The surface this binder covers belongs to an RES family NAD+ phosphorylase from Chitinophaga sp. XS-30. It combines a helix bearing both hydrophobic side chains and arginines, several neighboring loops, and the target's C-terminal stretch. The binder is a three-helix miniprotein of 63 residues.

Target sequence: MDYLKMTITMNLKLHQLSTREYSADPTGFAARFVTGRWHDIGDRCIYTCLRRSQCLIEFSRGGYHFDQELHDMVFTIFDVPGGSLREFAESELPPEWRTWPRPEAARAFGSRILKAADTLVVSFPSAVFPDERIYLINPRHDLIRSVRIMGVENLDTSLYI

Starting binder: MSEEEKEVIKELAKDAVDNGDGSIIILLKAAIKQTEDEEEKENLEEVLKLYLEFIAEFIEKKQ

A model of the two together, with the target as the first chain:
């Protein structure tokens, strides 16, 4: 029955908080130069959340206390095919994946998944915000061509000293 | 918002007070002003409200 399959494969609206330089970039270029909880140097990915508030909480817990460029922050809103998504349960993750500093085992696990590129999006539980998930868009997957930028929202912080 | 999520916001507020870092307040206020979707705006406002309440609580404790 095509109705149910079409409903199940609805697109995801995913939000990324980043500096303007790296906004609206489906290549995931910036991730290549740093490590994250689920990726290593050289990997391409885009960390996203279902809600703008989650993006802000995740950003705050990321330890950006050093010379933040608050005037240069933007949300990028992605429209992403939902039919190529792999959601990992906690039972599938390396032990201690949630710890700080970010454990090497989680980084290696995520990096392996990204390199395999079996799905456009992989999802992990948030280490930061309980009952929320983070979504990594994988630019190496062929369906990246179906990802659309719905908007870029510059955060005007100049009014809030 | 679940009690577990409120506890995360409380921990962030403690960290902000300990480090003297108000950057998340600035980002939340900017996002609230710019967001046109009422449901998303209400969600952002709830986060900001709790964050500020916990900050005030921790500032009082430090005195």
């Amino acid at each position: 029955m095509d109705y149910l399959k079409m409903t199940i494969t609805m697109n995801l609206k995913l939000h990324q908080l980043s500096t303007r330089e790296y906004s609206a970039d489906p290549t995931g270029f910036a991730a290549r130069f740093v490590t994250g909880r689920w990726h290593d140097i050289g990997d391409r990915c885009i960390y996203t959340c279902l809600r703008r508030s989650q993006c802000l909480i995740e950003f705050s817990r990321g330890g950006y206390h050093f010379d933040q460029e608050l005037h240069d922050m933007v949300f990028t809103i992605f429209d992403v095919p939902g039919g190529s998504l792999r959601e990992f349960a906690e039972s599938e993750l390396p032990p201690e994946w949630r710890t700080w500093p970010r454990p090497e085992a989680a980084r290696a696990f995520g990096s392996r998944i990204l390199k395999a590129a079996d799905t456009l999006v992989v999802s992990f539980p948030s280490a930061v915000f309980p009952d929320e998930r983070i979504y990594l868009i994988n630019p190496r997957h062929d369906l990246i061509r179906s990802v659309r930028i719905m908007g870029v929202e510059n955060l005007d912080t100049s009014l809030y000293i | 918002m679940s009690e577990e999520e409120k506890e995360v916001i409380k921990e962030l507020a403690k960290d902000a007070v300990d480090n003297g870092d108000g950057s998340i307040i600035i980002l939340l206020k900017a996002a609230i002003k710019q967001t046109e979707d009422e449901e998303e705006k209400e969600n952002l406002e709830e986060v900001l409200k709790l964050y500020l309440e916990f900050i005030a609580e921790f500032i009082e404790k430090k005195q």

Every structure and every effect on binding described here is computed, not measured. Each mutant is compared with its parent, the best design so far, and all substitutions are in the binder.

## Position 4

Q: Would Glu4Asp tighten or loosen the grip on the target?

A: Likely neither, by the prediction, so the parent stays. In binder helix 1, Glu4 rests against target Pro130, near the negative charge of target Asp131. Aspartate is shorter but equally negative, so any repulsion may persist, although its placement is uncertain.

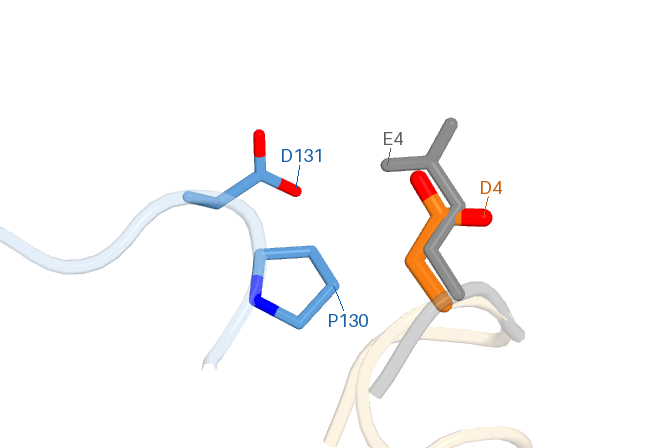
Glu4Asp, with the old side chain in gray, the new one in orange, and target Pro130 and Asp131 in blue. Dashes in these pictures mark polar contacts in a single prediction; the text goes by what most predictions agree on, which may be fewer bonds.

## Positions 28 and 29

Q: Give me a call on Leu28Glu/Lys29Gln: keep, cut, or indifferent?

A: Indifferent; predicted binding is flat, and the parent remains. In helix 2, Leu28 meets target Leu56 and Lys29 lies against target Tyr160. The mutant cannot be placed reliably, so its contacts cannot explain why trading leucine for a charge is tolerated.

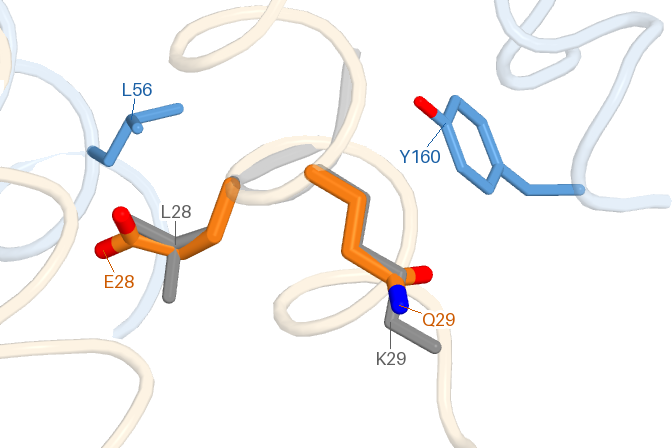
Leu28Glu/Lys29Gln beside target Leu56 and Tyr160.

## Positions 29 and 40

Q: Does Lys29Met/Glu40Asp hurt binding?

A: No, computed binding is essentially unchanged. Methionine takes over the lysine's contact with target Tyr160. In helix 3, Asp40 keeps the salt bridge to target Arg52, adding packing and a hydrogen bond to its backbone. Both replacements seem to do the old jobs, and neither is carried forward.

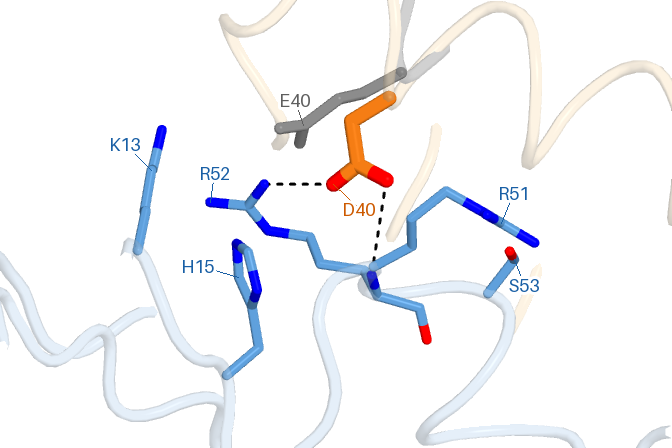
Glu40Asp with target Arg51, Arg52 and Ser53.

## Position 12

Q: Leu12Gln would impair recognition of the target. True?

A: Not true; modelled recognition stays steady, and the parent is retained. Leu12, in helix 1, nestles against target Ile57, Ser60 and Arg61. Glutamine instead hydrogen-bonds to Ser60 and the Ile57 backbone, which may compensate for the lost packing.

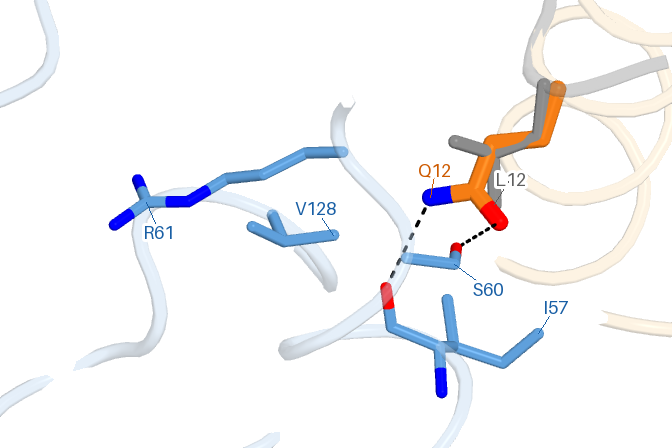
Leu12Gln among target Ile57, Ser60, Arg61 and Val128.

## Positions 23 and 40

Q: Should I prioritize Ser23Thr/Glu40Ile when choosing which binders to make?

A: No, deprioritize it; predicted binding falls. In the parent, Ser23 of helix 2 touches target Leu70, and Glu40 pairs with target Arg52. Isoleucine cannot form the salt bridge that aspartate preserves. That is a plausible cause, but the mutant's pose is uncertain and the threonine may contribute.

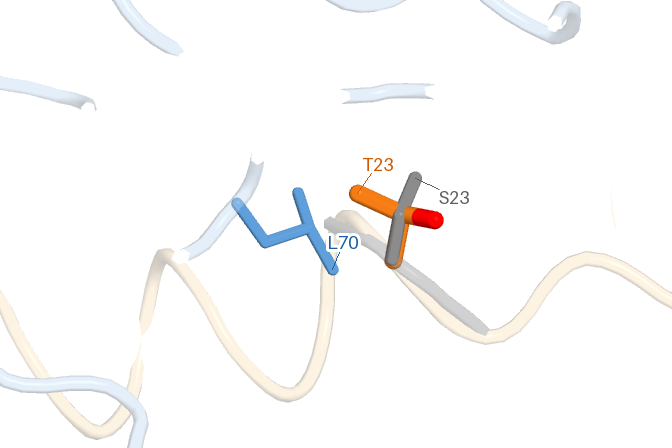
Ser23Thr laid onto the parent's pose, beside target Leu70.

## Position 21

Q: Is binding to the target enhanced by Asp21Asn?

A: No, it is predicted to be essentially unaltered, so the parent stands. Asp21 sits in a binder loop without a consistent target contact, so its charge may matter little. The mutant's own placement is unresolved.

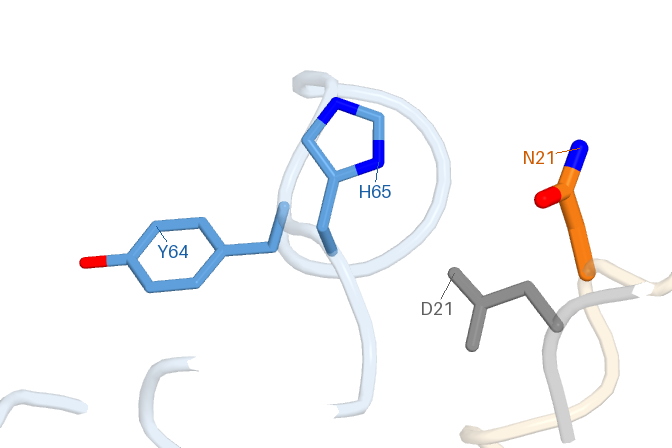
Asp21Asn with target Tyr64 and His65.

## Position 30

Q: Would Ala30His tighten or loosen the grip?

A: Loosen it, the prediction says, so alanine stays. Its methyl group, on helix 2, fits against target Leu155, Thr157 and Tyr160. A histidine ring may be too large for that space, though there is no dependable pose to confirm it.

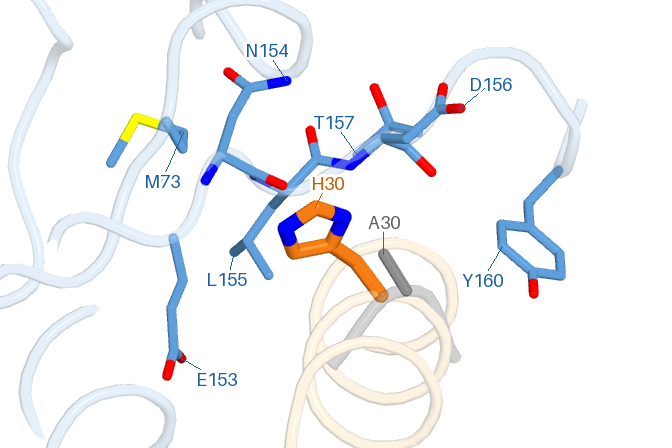
Ala30His overlaid on the parent's pose, near target Leu155, Thr157 and Tyr160.

## Position 24

Q: What is your call on Ile24Leu: keep, cut, or indifferent?

A: Keep; predicted binding improves, and this mutant becomes the parent. Ile24, in helix 2, contacts target Ser60, whereas leucine only grazes Ser60 and Leu56. These contacts do not explain the gain. Leucine branches farther from the backbone and generally suits a helix better, which may help.

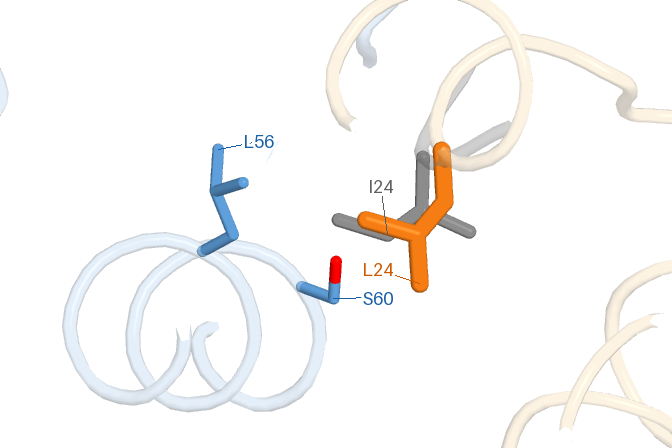
Ile24Leu facing target Leu56 and Ser60.

## Positions 8 and 47

Q: Does Val8Lys/Val47Ala hurt binding?

A: Yes, it hurts predicted binding badly, and the pair is dropped. Val8, in helix 1, sits against target Phe129 and Pro130, while Val47, in helix 3, brushes target Ser53 and Ile57. Lysine may force a charge onto a hydrophobic patch, and alanine may leave a gap. With two substitutions and no reliable pose, the blame cannot be divided.

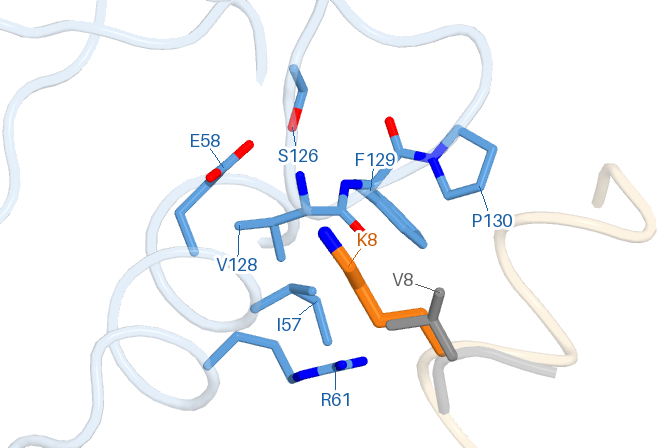
Val8Lys laid onto the parent's pose, near target Arg61, Phe129 and Pro130.

## Position 5

Q: Glu5Leu would impair recognition of the target. True?

A: True; recognition is predicted to suffer, so glutamate stays. Glu5, in helix 1, lies against target Phe129 and Pro130, close to the acidic Asp131 and Glu132. Leucine would remove that repulsion and offer a hydrophobic surface, so the parent's contacts leave the loss unexplained. The mutant has no settled pose.

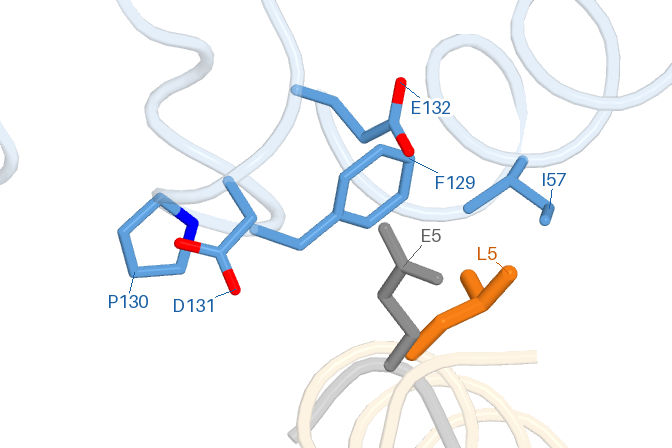
Glu5Leu beside target Phe129, Pro130, Asp131 and Glu132.

## Alanine at position 4

Q: Should I put Glu4Ala high on the list of binders to make?

A: Yes; predicted binding rises, and Ala4 joins Leu24 in the parent. Alanine keeps the contact with target Pro130 while removing the negative charge near target Asp131. Relief of repulsion is the likely reason, consistent with aspartate bringing no gain. Contacts also shift elsewhere: binder Gln34 trades target Asn154 and Leu155 for Glu153, binder Thr35 gains target Arg52, and binder Ile26 loses target Leu70.

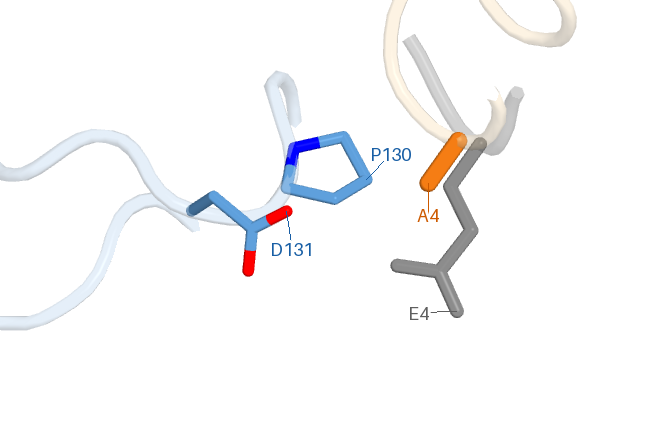
Glu4Ala next to target Pro130 and Asp131.

## Leucine at position 4

Q: Is binding enhanced by Ala4Leu?

A: No, computed binding is diminished, and Ala4 is retained. Leucine still meets target Pro130 but finds no new partner, while binder Lys33 loses its contact with target Leu159. Being uncharged is apparently not enough here; small size seems to matter too.

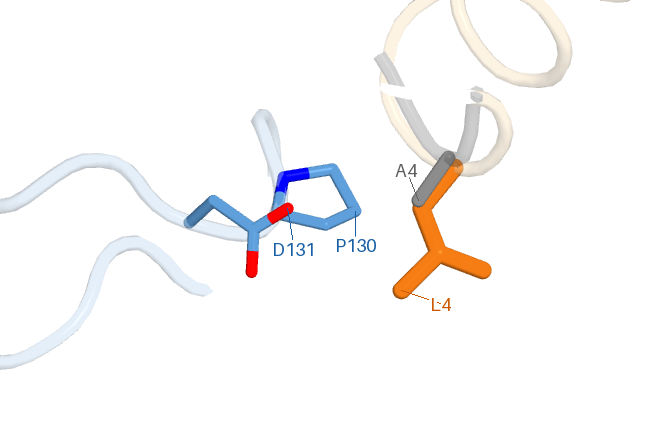
Ala4Leu next to target Pro130 and Asp131.

## Positions 27 and 34

Q: Would Leu27Val/Gln34His tighten or loosen the grip?

A: It is predicted to loosen it, so the parent stays. From helix 2, Leu27 reaches target Leu56, Phe59, Leu70 and Met73. The shorter valine keeps Leu56 and picks up Phe66 but gives up the rest. Farther along the helix, Gln34 rests on target Glu153, whereas histidine only skims Glu153, Asn154 and Asp156. Poorer filling of the hydrophobic patch is a reasonable guess, but neither substitution is tested alone.

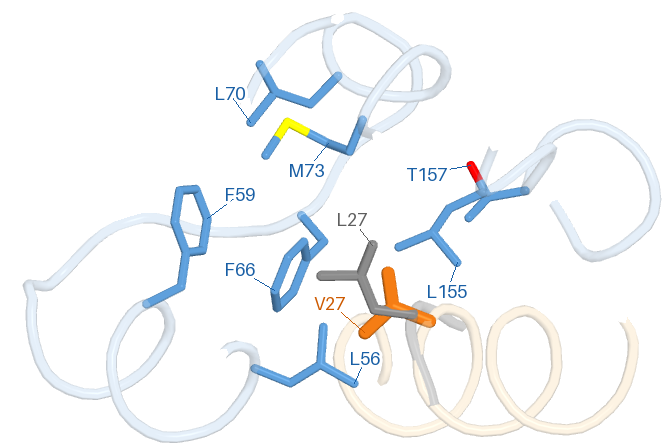
Leu27Val among target Leu56, Phe59, Phe66, Leu70 and Met73.

## Position 30 on the current parent

Q: With Ala4 and Leu24 in place, give me a call on Ala30His: keep, cut, or indifferent?

A: Cut; predicted binding worsens sharply. Histidine keeps alanine's contact with target Leu155 and adds packing and a backbone hydrogen bond at target Asp156. However, binder Lys33 loses target Leu159, and binder Gln34 loses target Glu153. The larger ring may push this end of the helix out of position, costing more than a new hydrogen bond repays.

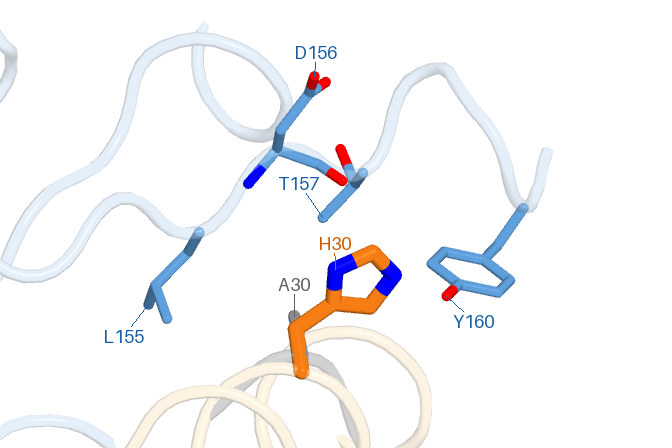
Ala30His with target Leu155, Asp156, Thr157 and Tyr160.

## Position 21 on the current parent

Q: Does Asp21Asn hurt binding in this background?

A: No, modelled binding is essentially unchanged, and the parent is kept. The loop aspartate makes only glancing contact with target Phe66, and asparagine has no regular partner. Again, the charge here seems to count for little.

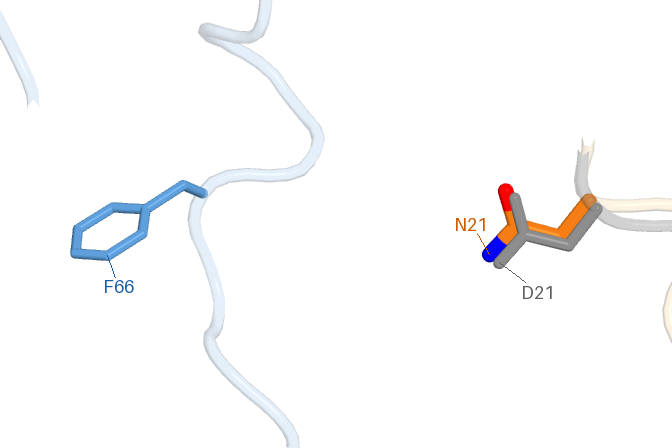
Asp21Asn with target Phe66.

## Positions 2 and 12

Q: Ser2Trp/Leu12Gln would impair recognition of the target. True?

A: True; predicted recognition is impaired, and neither is adopted. Ser2, in the binder's N-terminal loop, hydrogen-bonds to target Asp131, while tryptophan finds no lasting contact. Gln12 exchanges leucine's packing against target Ile57, Ser60 and Arg61 for a hydrogen bond to Arg61. Because Leu12Gln alone is neutral in the starting design, suspicion falls on the tryptophan, but both the parent and the glutamine's contacts differ here.

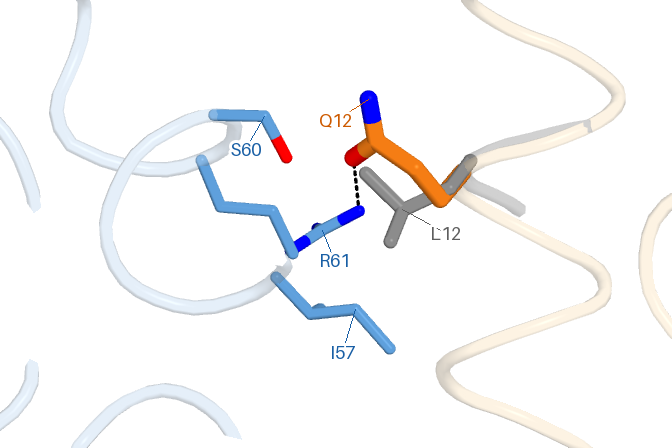
Leu12Gln beside target Ile57, Ser60 and Arg61.

## Positions 34 and 43

Q: Should I prioritize Gln34Ala/Asn43Asp?

A: Yes; predicted binding rises greatly, and both substitutions are carried forward. In helix 3, Asn43 hydrogen-bonds to target Ser53. Aspartate, nearly the same shape, keeps that bond and adds a salt bridge to target Arg51. Ala34 gives up glutamine's packing on target Glu153 for light contact with Glu153, Asn154 and Leu155. Meanwhile, binder Ile9 gains target Ile57, and binder Ala30 gains target Thr157. The salt bridge is an attractive explanation, but the smaller alanine may also let helix 2 settle, so the credit belongs to the pair.

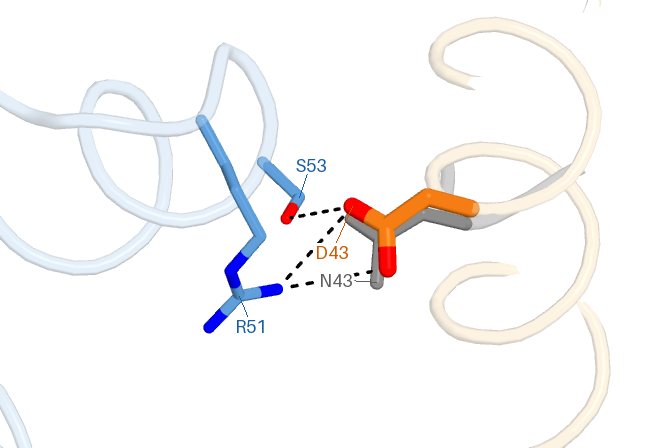
Asn43Asp with target Arg51 and Ser53.

## What this target wants

The best design overall is Glu4Ala/Ile24Leu/Gln34Ala/Asn43Asp. It is predicted to bind far better than the starting binder, and its interface is modelled with confidence.

Final binder: MSEAEKEVIKELAKDAVDNGDGSLIILLKAAIKATEDEEEKEDLEEVLKLYLEFIAEFIEKKQ

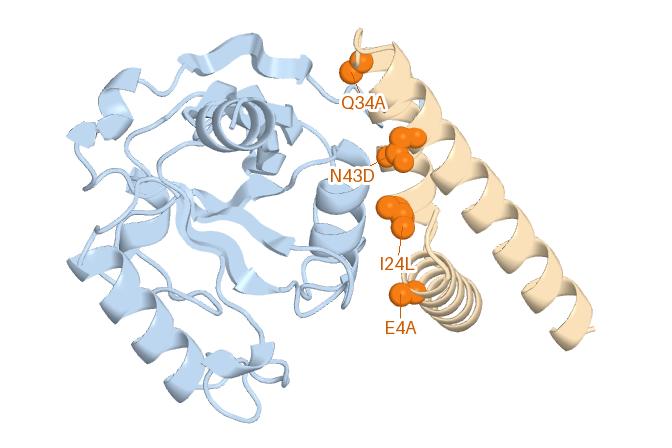
The whole final complex, with the target in pale blue, the binder in pale orange, and side chains that differ from the start as orange spheres.

The predictions favor a hydrophobic center. Binder Leu24, Leu27 and Leu28 gather around target Leu56, with Leu27 extending to target Phe59 and Leu70. Binder Val8 covers target Phe129, binder Ile9 and Leu12 cover target Ile57, and binder Ile26 and Ala30 meet target Thr157 and Tyr160.

Around that center, they favor acidic side chains facing the target's basic ones. Binder Asp43 and Glu5 pair with target Arg51, binder Glu40 with target Arg52, binder Glu11 with target Arg61, and binder Asp37 with target Lys13. Near the acidic target Asp131, binder position 4 does best small and uncharged. Alanine is also preferred to histidine at position 30, and accompanies Asp43 well at position 34. Positions 21 and 29 appear tolerant of the substitutions tried.

The predictions argue against bulk at binder positions 4 and 30, and against leucine at 5. Less certainly, since the evidence comes from double mutants, they discourage a charge at 8, a shorter side chain at 27, tryptophan at 2 and loss of the acid at 40.